Nanobody substitutions against phospholipase A2 cPm05

The starting design was a 123-residue nanobody with no reliably modelled position on its target, basic phospholipase A2 cPm05 from the sea krait Laticauda semifasciata. All structures and changes in binding were computed, and none was checked by measurement.

Target sequence: NLVQFTYLIQCANKGSRASYHYADYGCYCGAGGSGTPVDELDRCCKVHDDCYGEAEKMGCYPKLTMYNYYCGTEGPYCNTKTDCQRYVCACDLQAAKCFARSPYNNKNYNIDTSKRCK

Starting binder: EVQLLESGGGEVQPGGSLRLSCAASGFTISNYWMSWYRQAPGKQREWVSTILNDGKLLYAESVKGRFTISRDNAKNTLYLQMSSLRAEDTAVYYCAKFDMPSDRDKFGVTLYWGQGTLVTVKP

The predicted pose of the binder on its target:
């Protein structure tokens, strides 16, 4: 679920950036979005949004589904067996790792999506 | 202070019914996503059902058609009507509030949990 996603994000960046920095970034990080992603981090969010969309088509509820995960010394990973839990955990894990390796541009935080995301 | 108090658990025969209640205080339940989760002994807590703030109802596949989530906004109380109960429904049931930030889409979403109420479906 969304709370577990928050922990995966912070596990992947080793606590170097609080998760709220990703909650309103570019065109896709946060609320559902549109337009061309503004940078690599925004593309991570679009992929995550699309991953959640596929989960929903399968009958899953990615914002609500609890999965089993682990934060190890090498970062986060999933330890879960059901179809929805496994799929949703994979969506969140992929995004958390993508966020950690992507440059963060402060200018892309809290942009005017009505003008810039067409 | 957010408080969630579940009640209505007990023992029931297979095929039986129970109605769970969650009395909420410290917030207005119709403004938030309200959920039921459950945890069987030795297992991970799992999502059961959610009522969104706009009234949309969502169910895990395992309970669809058997459980009904509802709320009474005047009593600030969340309900779970359970029917056609099975042994695998045996668990501690938790009421949960999603505390979604009002400022655009902050991560750091918090779940507030009740103490839980035990439902036992006899084998």
């Amino acid at each position: 679920n969304l709370v577990q996603f928050t922990y995966l994000i912070q596990c992947a960046n080793k606590g170097s950036r609080a998760s709220y920095h990703y909650a309103d970034y570019g065109c896709y990080c946060g609320a559902g979005g549109s337009g061309t992603p503004v940078d690599e981090l925004d593309r991570c969010c679009k992929v995550h949004d699309d991953c959640y969309g596929e989960a929903e088509k399968m009958g899953c509820y990615p914002k609500l589904t609890m999965y089993n995960y682990y934060c190890g010394t090498e970062g986060p990973y999933c330890n879960t067996k059901t179809d929805c839990q496994r799929y949703v955990c994979a969506c969140d894990l992929q995004a958390a790792k993508c966020f950690a390796r992507s440059p963060y541009n402060n200018k892309n935080y809290n942009i005017d999506t009505s003008k810039r995301c067409k | 202070e957010v408080q969630l108090l579940e009640s209505g658990g007990g023992e029931v025969q297979p095929g039986g019914s129970l109605r769970l209640s969650c009395a909420a205080s410290g917030f207005t339940i119709s403004n938030y996503w309200m959920s039921w989760y459950r945890q069987a002994p030795g297992k991970q807590r799992e999502w059961v059902s959610t009522i969104l703030n706009d009234g949309k109802l969502l169910y895990a596949e395992s309970v669809k058609g058997r459980f009904t989530i509802s709320r009474d906004n005047a009593k600030n109380t969340l309900y779970l009507q359970m029917s056609s109960l099975r042994a695998e429904d045996t668990a501690v049931y938790y009421c949960a509030k999603f505390d979604m930030p009002s400022d655009r889409d902050k991560f750091g979403v918090t779940l507030y949990w009740g103490q839980g109420t035990l439902v036992t479906v006899k084998p």

Residues are numbered sequentially along each chain, not by an antibody scheme. Each trial was made on the best design so far, called the template.

Trial 1 made Y59H in the binder's CDR2 loop, where the tyrosine had no assignable contacts. The predicted change in binding was essentially none, and the template was kept. The variant's placement was equally uncertain, leaving no contacts to compare.

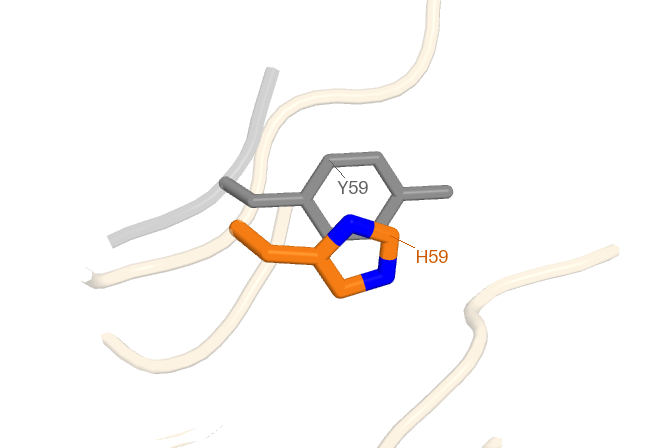
Y59H, with the old side chain gray and the new one orange; target residues, blue in the close-ups, are too distant to be drawn here. Dashes in these pictures mark polar contacts in a single prediction; the text goes by what most predictions agree on, which may be fewer bonds.

Trial 2 made V109F in CDR3, enlarging a valine whose partners were unknown. For this binder, V109F was predicted to hinder binding and was dropped. No dependable arrangement emerged to explain why.

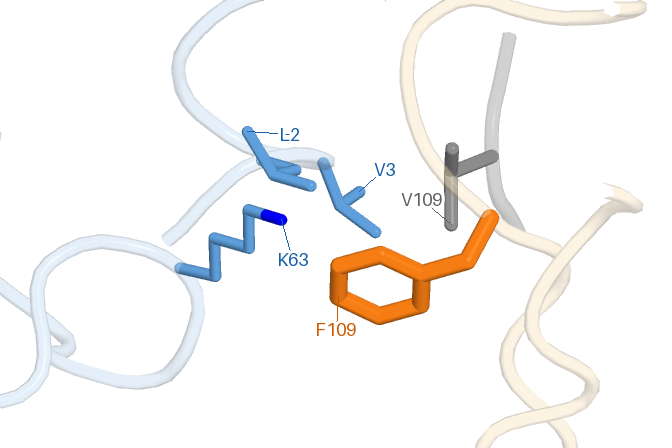
V109F with target L2, V3 and K63.

Trial 3 made S35D in CDR1, putting a negative charge at another position with undefined contacts. In models of the complex, the variant bound less favorably than the template and was set aside. Its placement remained unresolved, as did the cause.

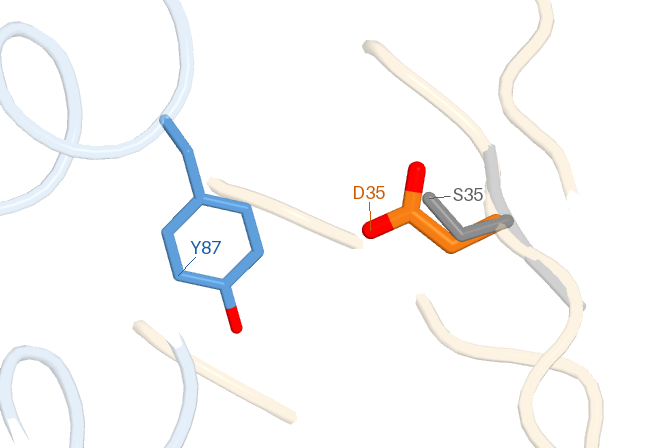
S35D with target Y87, the old binder overlaid on the new pose.

Trial 4 made D105E in CDR3, lengthening an acidic side chain with no known partner. The bottom line was that predicted binding was about the same, so the template stayed. The charge was conserved, but there was still no trustworthy interface to interpret.

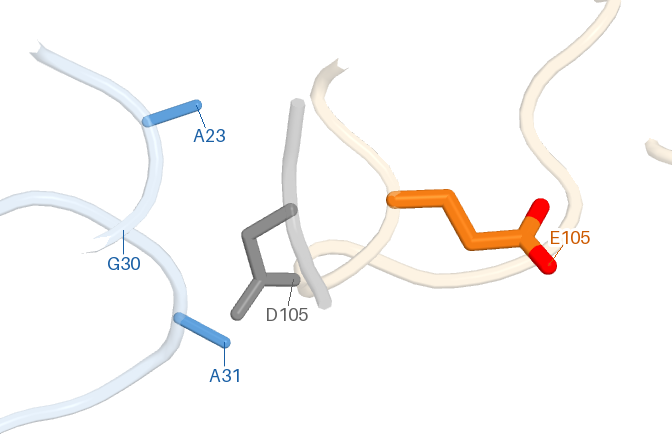
D105E with target A23, G30 and A31.

Trial 5 made T110S in CDR3, removing a methyl group from a threonine whose contacts were undetermined. The computed change in binding was an increase, and the variant became the template. The binder now had a defined position, although S110 only grazed target V3. So light a contact hardly explained the gain; the unbranched side chain may have let the loop settle more easily.

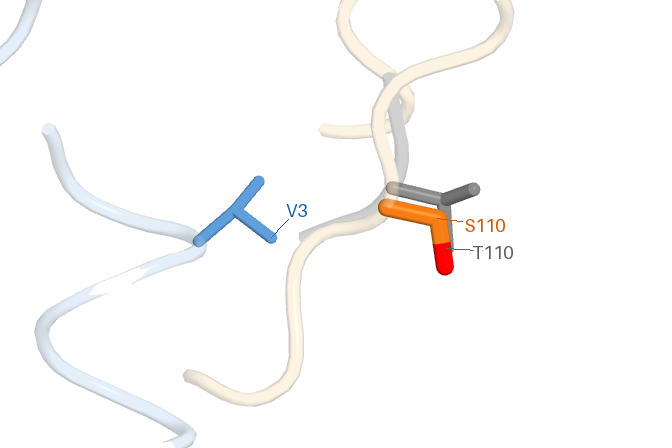
T110S with target V3.

Trial 6 made F107N in CDR3, where the phenylalanine lay against target F5, Y22 and A23. The substitution was predicted to hinder binding and was not kept. The binder lost its defined position, suggesting that this template relied on the hydrophobic contact and that a small amide alone could not replace it.

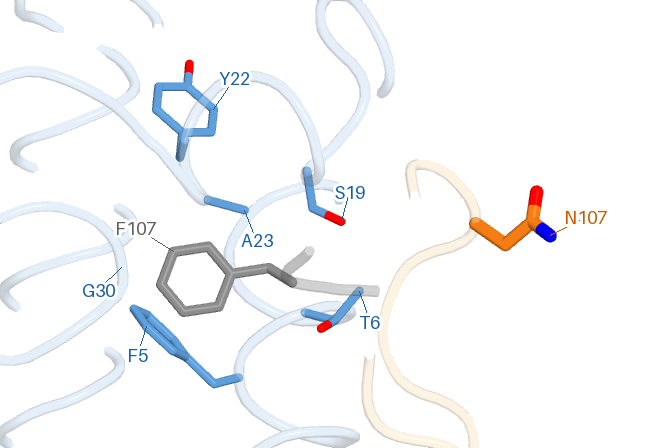
F107N overlaid on the earlier pose, with target residues including F5, Y22 and A23.

Trial 7 combined F98W and F107Q in CDR3. Binder F98 had rested on target L64, and binder F107 on target F5, Y22 and A23. In the modelled complex, the variant bound more favorably than the template and replaced it. W98 kept target L64 and added N1, while Q107 only brushed target Y20. Binder P101 gained packing on target A23, and the backbone of binder G108 lost a hydrogen bond to target T6. The larger ring at 98 may have offset the loss at 107, but neither substitution was tried alone.

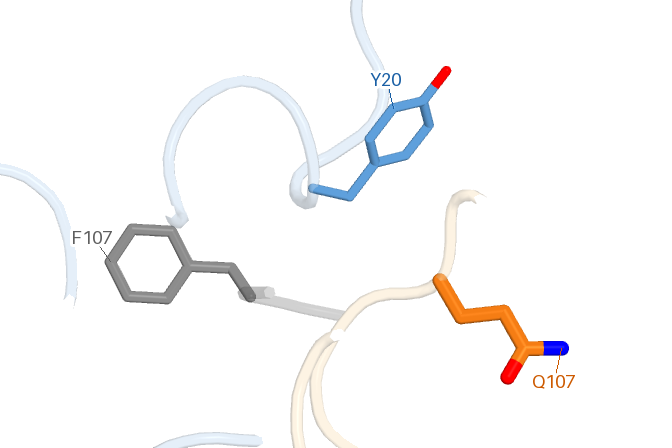
F107Q with target Y20, the old binder overlaid on the new pose.

Trial 8 made W98V, shrinking the residue that contacted target N1 and L64. The upshot was much poorer predicted binding, and W98 stayed. The variant could not be placed reliably. Valine probably lacked the reach and broad face that let either aromatic residue cover target L64.

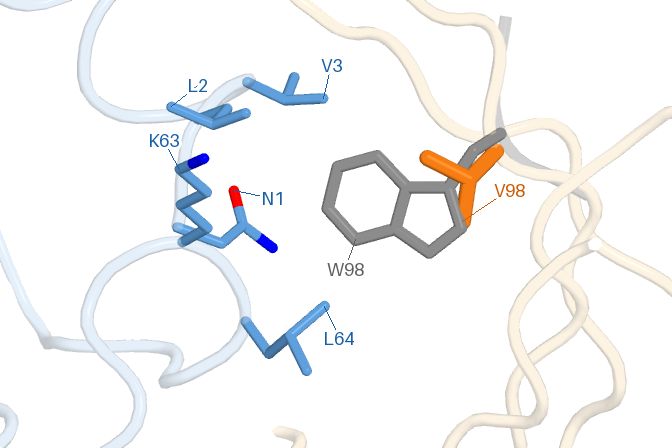
W98V overlaid on the earlier pose, with target N1, L2, V3, K63 and L64.

Trial 9 paired T50I in CDR2 with P101N in CDR3, where the old residues touched target L64 and A23, respectively. Predicted binding decreased, and neither was retained. I50 still met target L64, but N101 had no lasting partner. Binder W33 lost its packing on target L64, as did binder L58 on target Y61. Binder Q44 and the Y59 backbone gained hydrogen bonds to target T80 and Y61, respectively, and binder W113 met target M66. The lost packing may have outweighed these gains, though the substitutions' effects could not be separated.

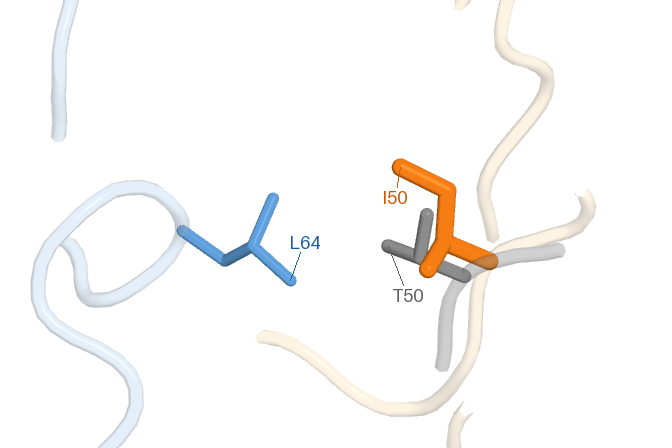
T50I with target L64.

Trial 10 made G108W in CDR3, where glycine had only skimmed target S19 and Y20. For this binder, G108W was predicted to help binding greatly, and it entered the template. W108 packed against target F5, S19, A23 and G30, and its backbone hydrogen-bonded to S19. Binder Q107 gained hydrogen bonds to target Q10 and S19, while binder P101 left target A23. The indole likely refilled the hydrophobic patch once used by F107 and positioned its polar neighbor.

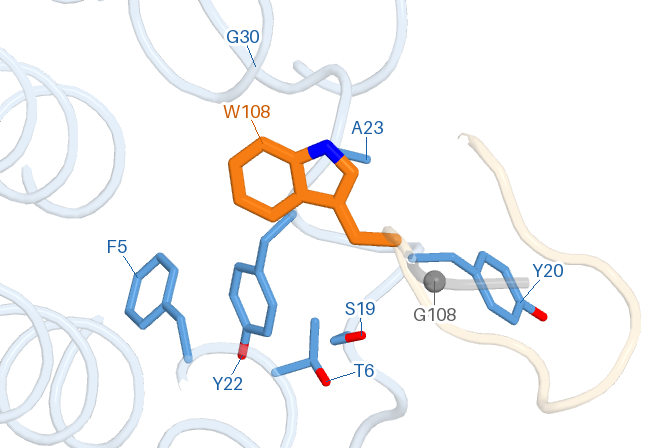
G108W with target residues including F5, S19, A23 and G30.

Trial 11 combined T50L and Q107D. The threonine had touched target L64, and the glutamine had hydrogen-bonded to target Q10 and S19. As modelled, the variant bound far less favorably than the template and was discarded. No dependable placement remained. Aspartate is shorter than glutamine and its side chain cannot donate hydrogen bonds, while leucine may have crowded target L64; either or both could have been responsible.

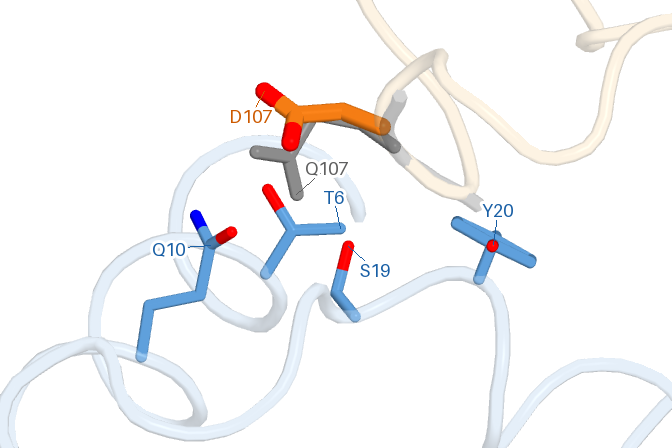
Q107D with target T6, Q10, S19 and Y20.

Trial 12 made K106Q in CDR3, where lysine lay against target Y20. The net result was poorer predicted binding, so K106 stayed. Q106 formed a backbone-to-backbone hydrogen bond with target Y20, and binder R104 gained packing on target Y20 and Y109 and a backbone hydrogen bond to target H21. These additions did not explain the decline. Lysine's long chain or positive charge may have suited the tyrosine ring better.

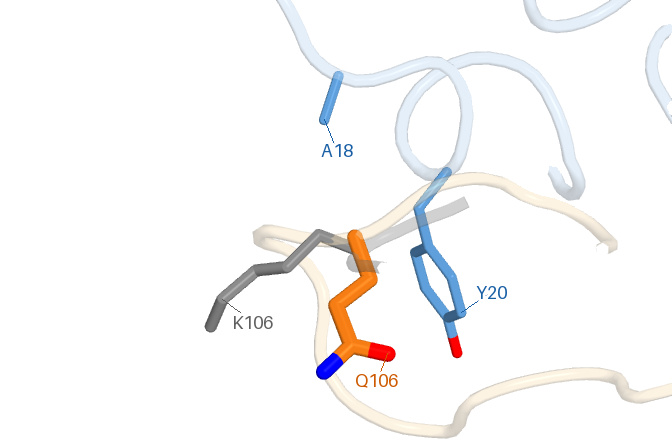
K106Q with target A18 and Y20.

Trial 13 made S35W in CDR1, at a serine with no persistent target contact. The computed change in binding was a large decrease, and serine was kept. The binder no longer had a clear position. Since aspartate had also fared worse here, this site may need a small, neutral residue that leaves its neighbors undisturbed.

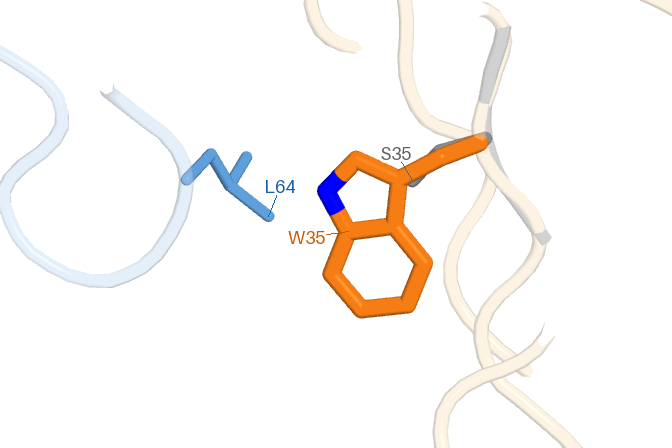
S35W overlaid on the earlier pose, with target L64.

Trial 14 made W33Q in CDR1, where tryptophan covered target K63 and L64. The substitution was expected to hinder binding and was not carried forward. Q33 made only glancing contact with target L64, so the likely cost was the ring's broad nonpolar surface.

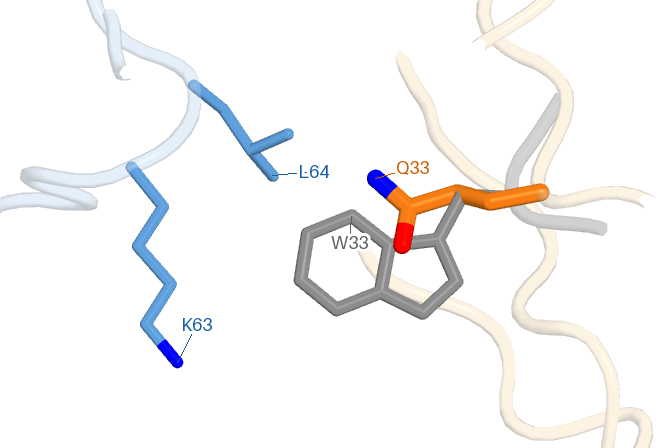
W33Q with target K63 and L64.

Trial 15 made K106I, again replacing the lysine beside target Y20. In the computed complex, the variant bound less favorably than the template, which was retained. I106 packed against target Y20 and Y109, but binder Q107 lost its hydrogen bonds to target Q10 and S19, and binder W108 lost target F5. Taken with K106Q, this suggested that lysine supported a loop arrangement worth more than the new contacts.

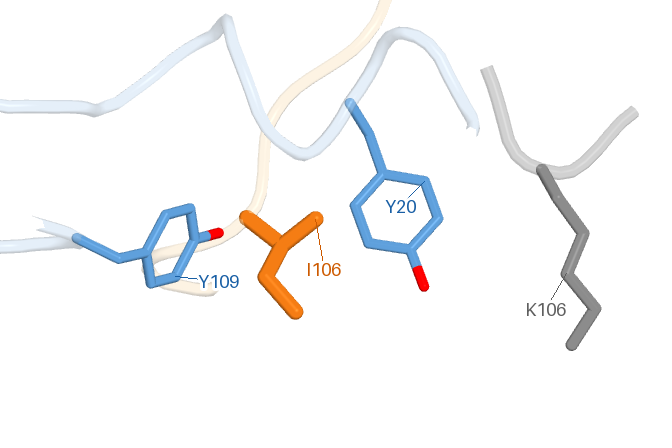
K106I with target Y20 and Y109, the old binder overlaid on the new pose.

The best design came from trial 10 and carried F98W, F107Q, G108W and T110S. It had a confidently modelled interface and was predicted to bind far better than the start.

Final binder: EVQLLESGGGEVQPGGSLRLSCAASGFTISNYWMSWYRQAPGKQREWVSTILNDGKLLYAESVKGRFTISRDNAKNTLYLQMSSLRAEDTAVYYCAKWDMPSDRDKQWVSLYWGQGTLVTVKP

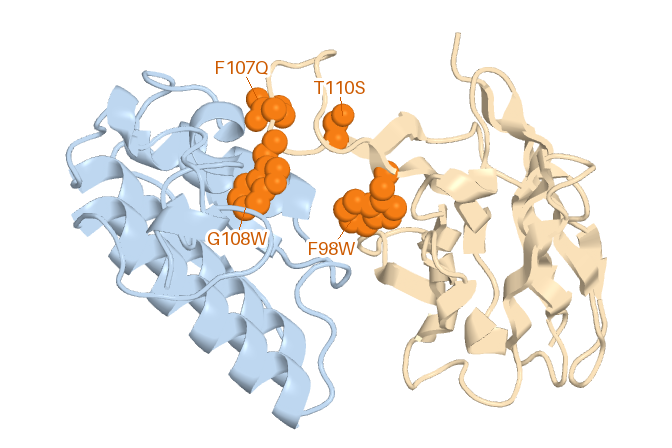
The whole final complex, with the target pale blue, the binder pale orange and side chains that differ from the start as orange spheres.

Overall, the predictions favored a binder that covered two target patches. Around target L64, they favored large aromatics at binder positions 33 and 98, alongside T50 and W47. Binder Y37, Q44, R45 and L58 extended this face over target N1, Y61 and M66 to N68, though these were never varied. At target F5 and A23, they favored binder W108, with Q107 hydrogen-bonding to target Q10 and S19 and K106 lying on target Y20. Binder V109 and L111 supplied aliphatic packing around target L2 and V3, with serine preferred to threonine between them. The predictions argued against shrinking binder residues 33 or 98, adding bulk or negative charge at 35, or trading the lysine at 106 for extra contacts. Phenylalanine at 109 was disfavored in the starting design, while larger aliphatics at 50, asparagine at 101 and aspartate at 107 were disfavored in the pairs tried.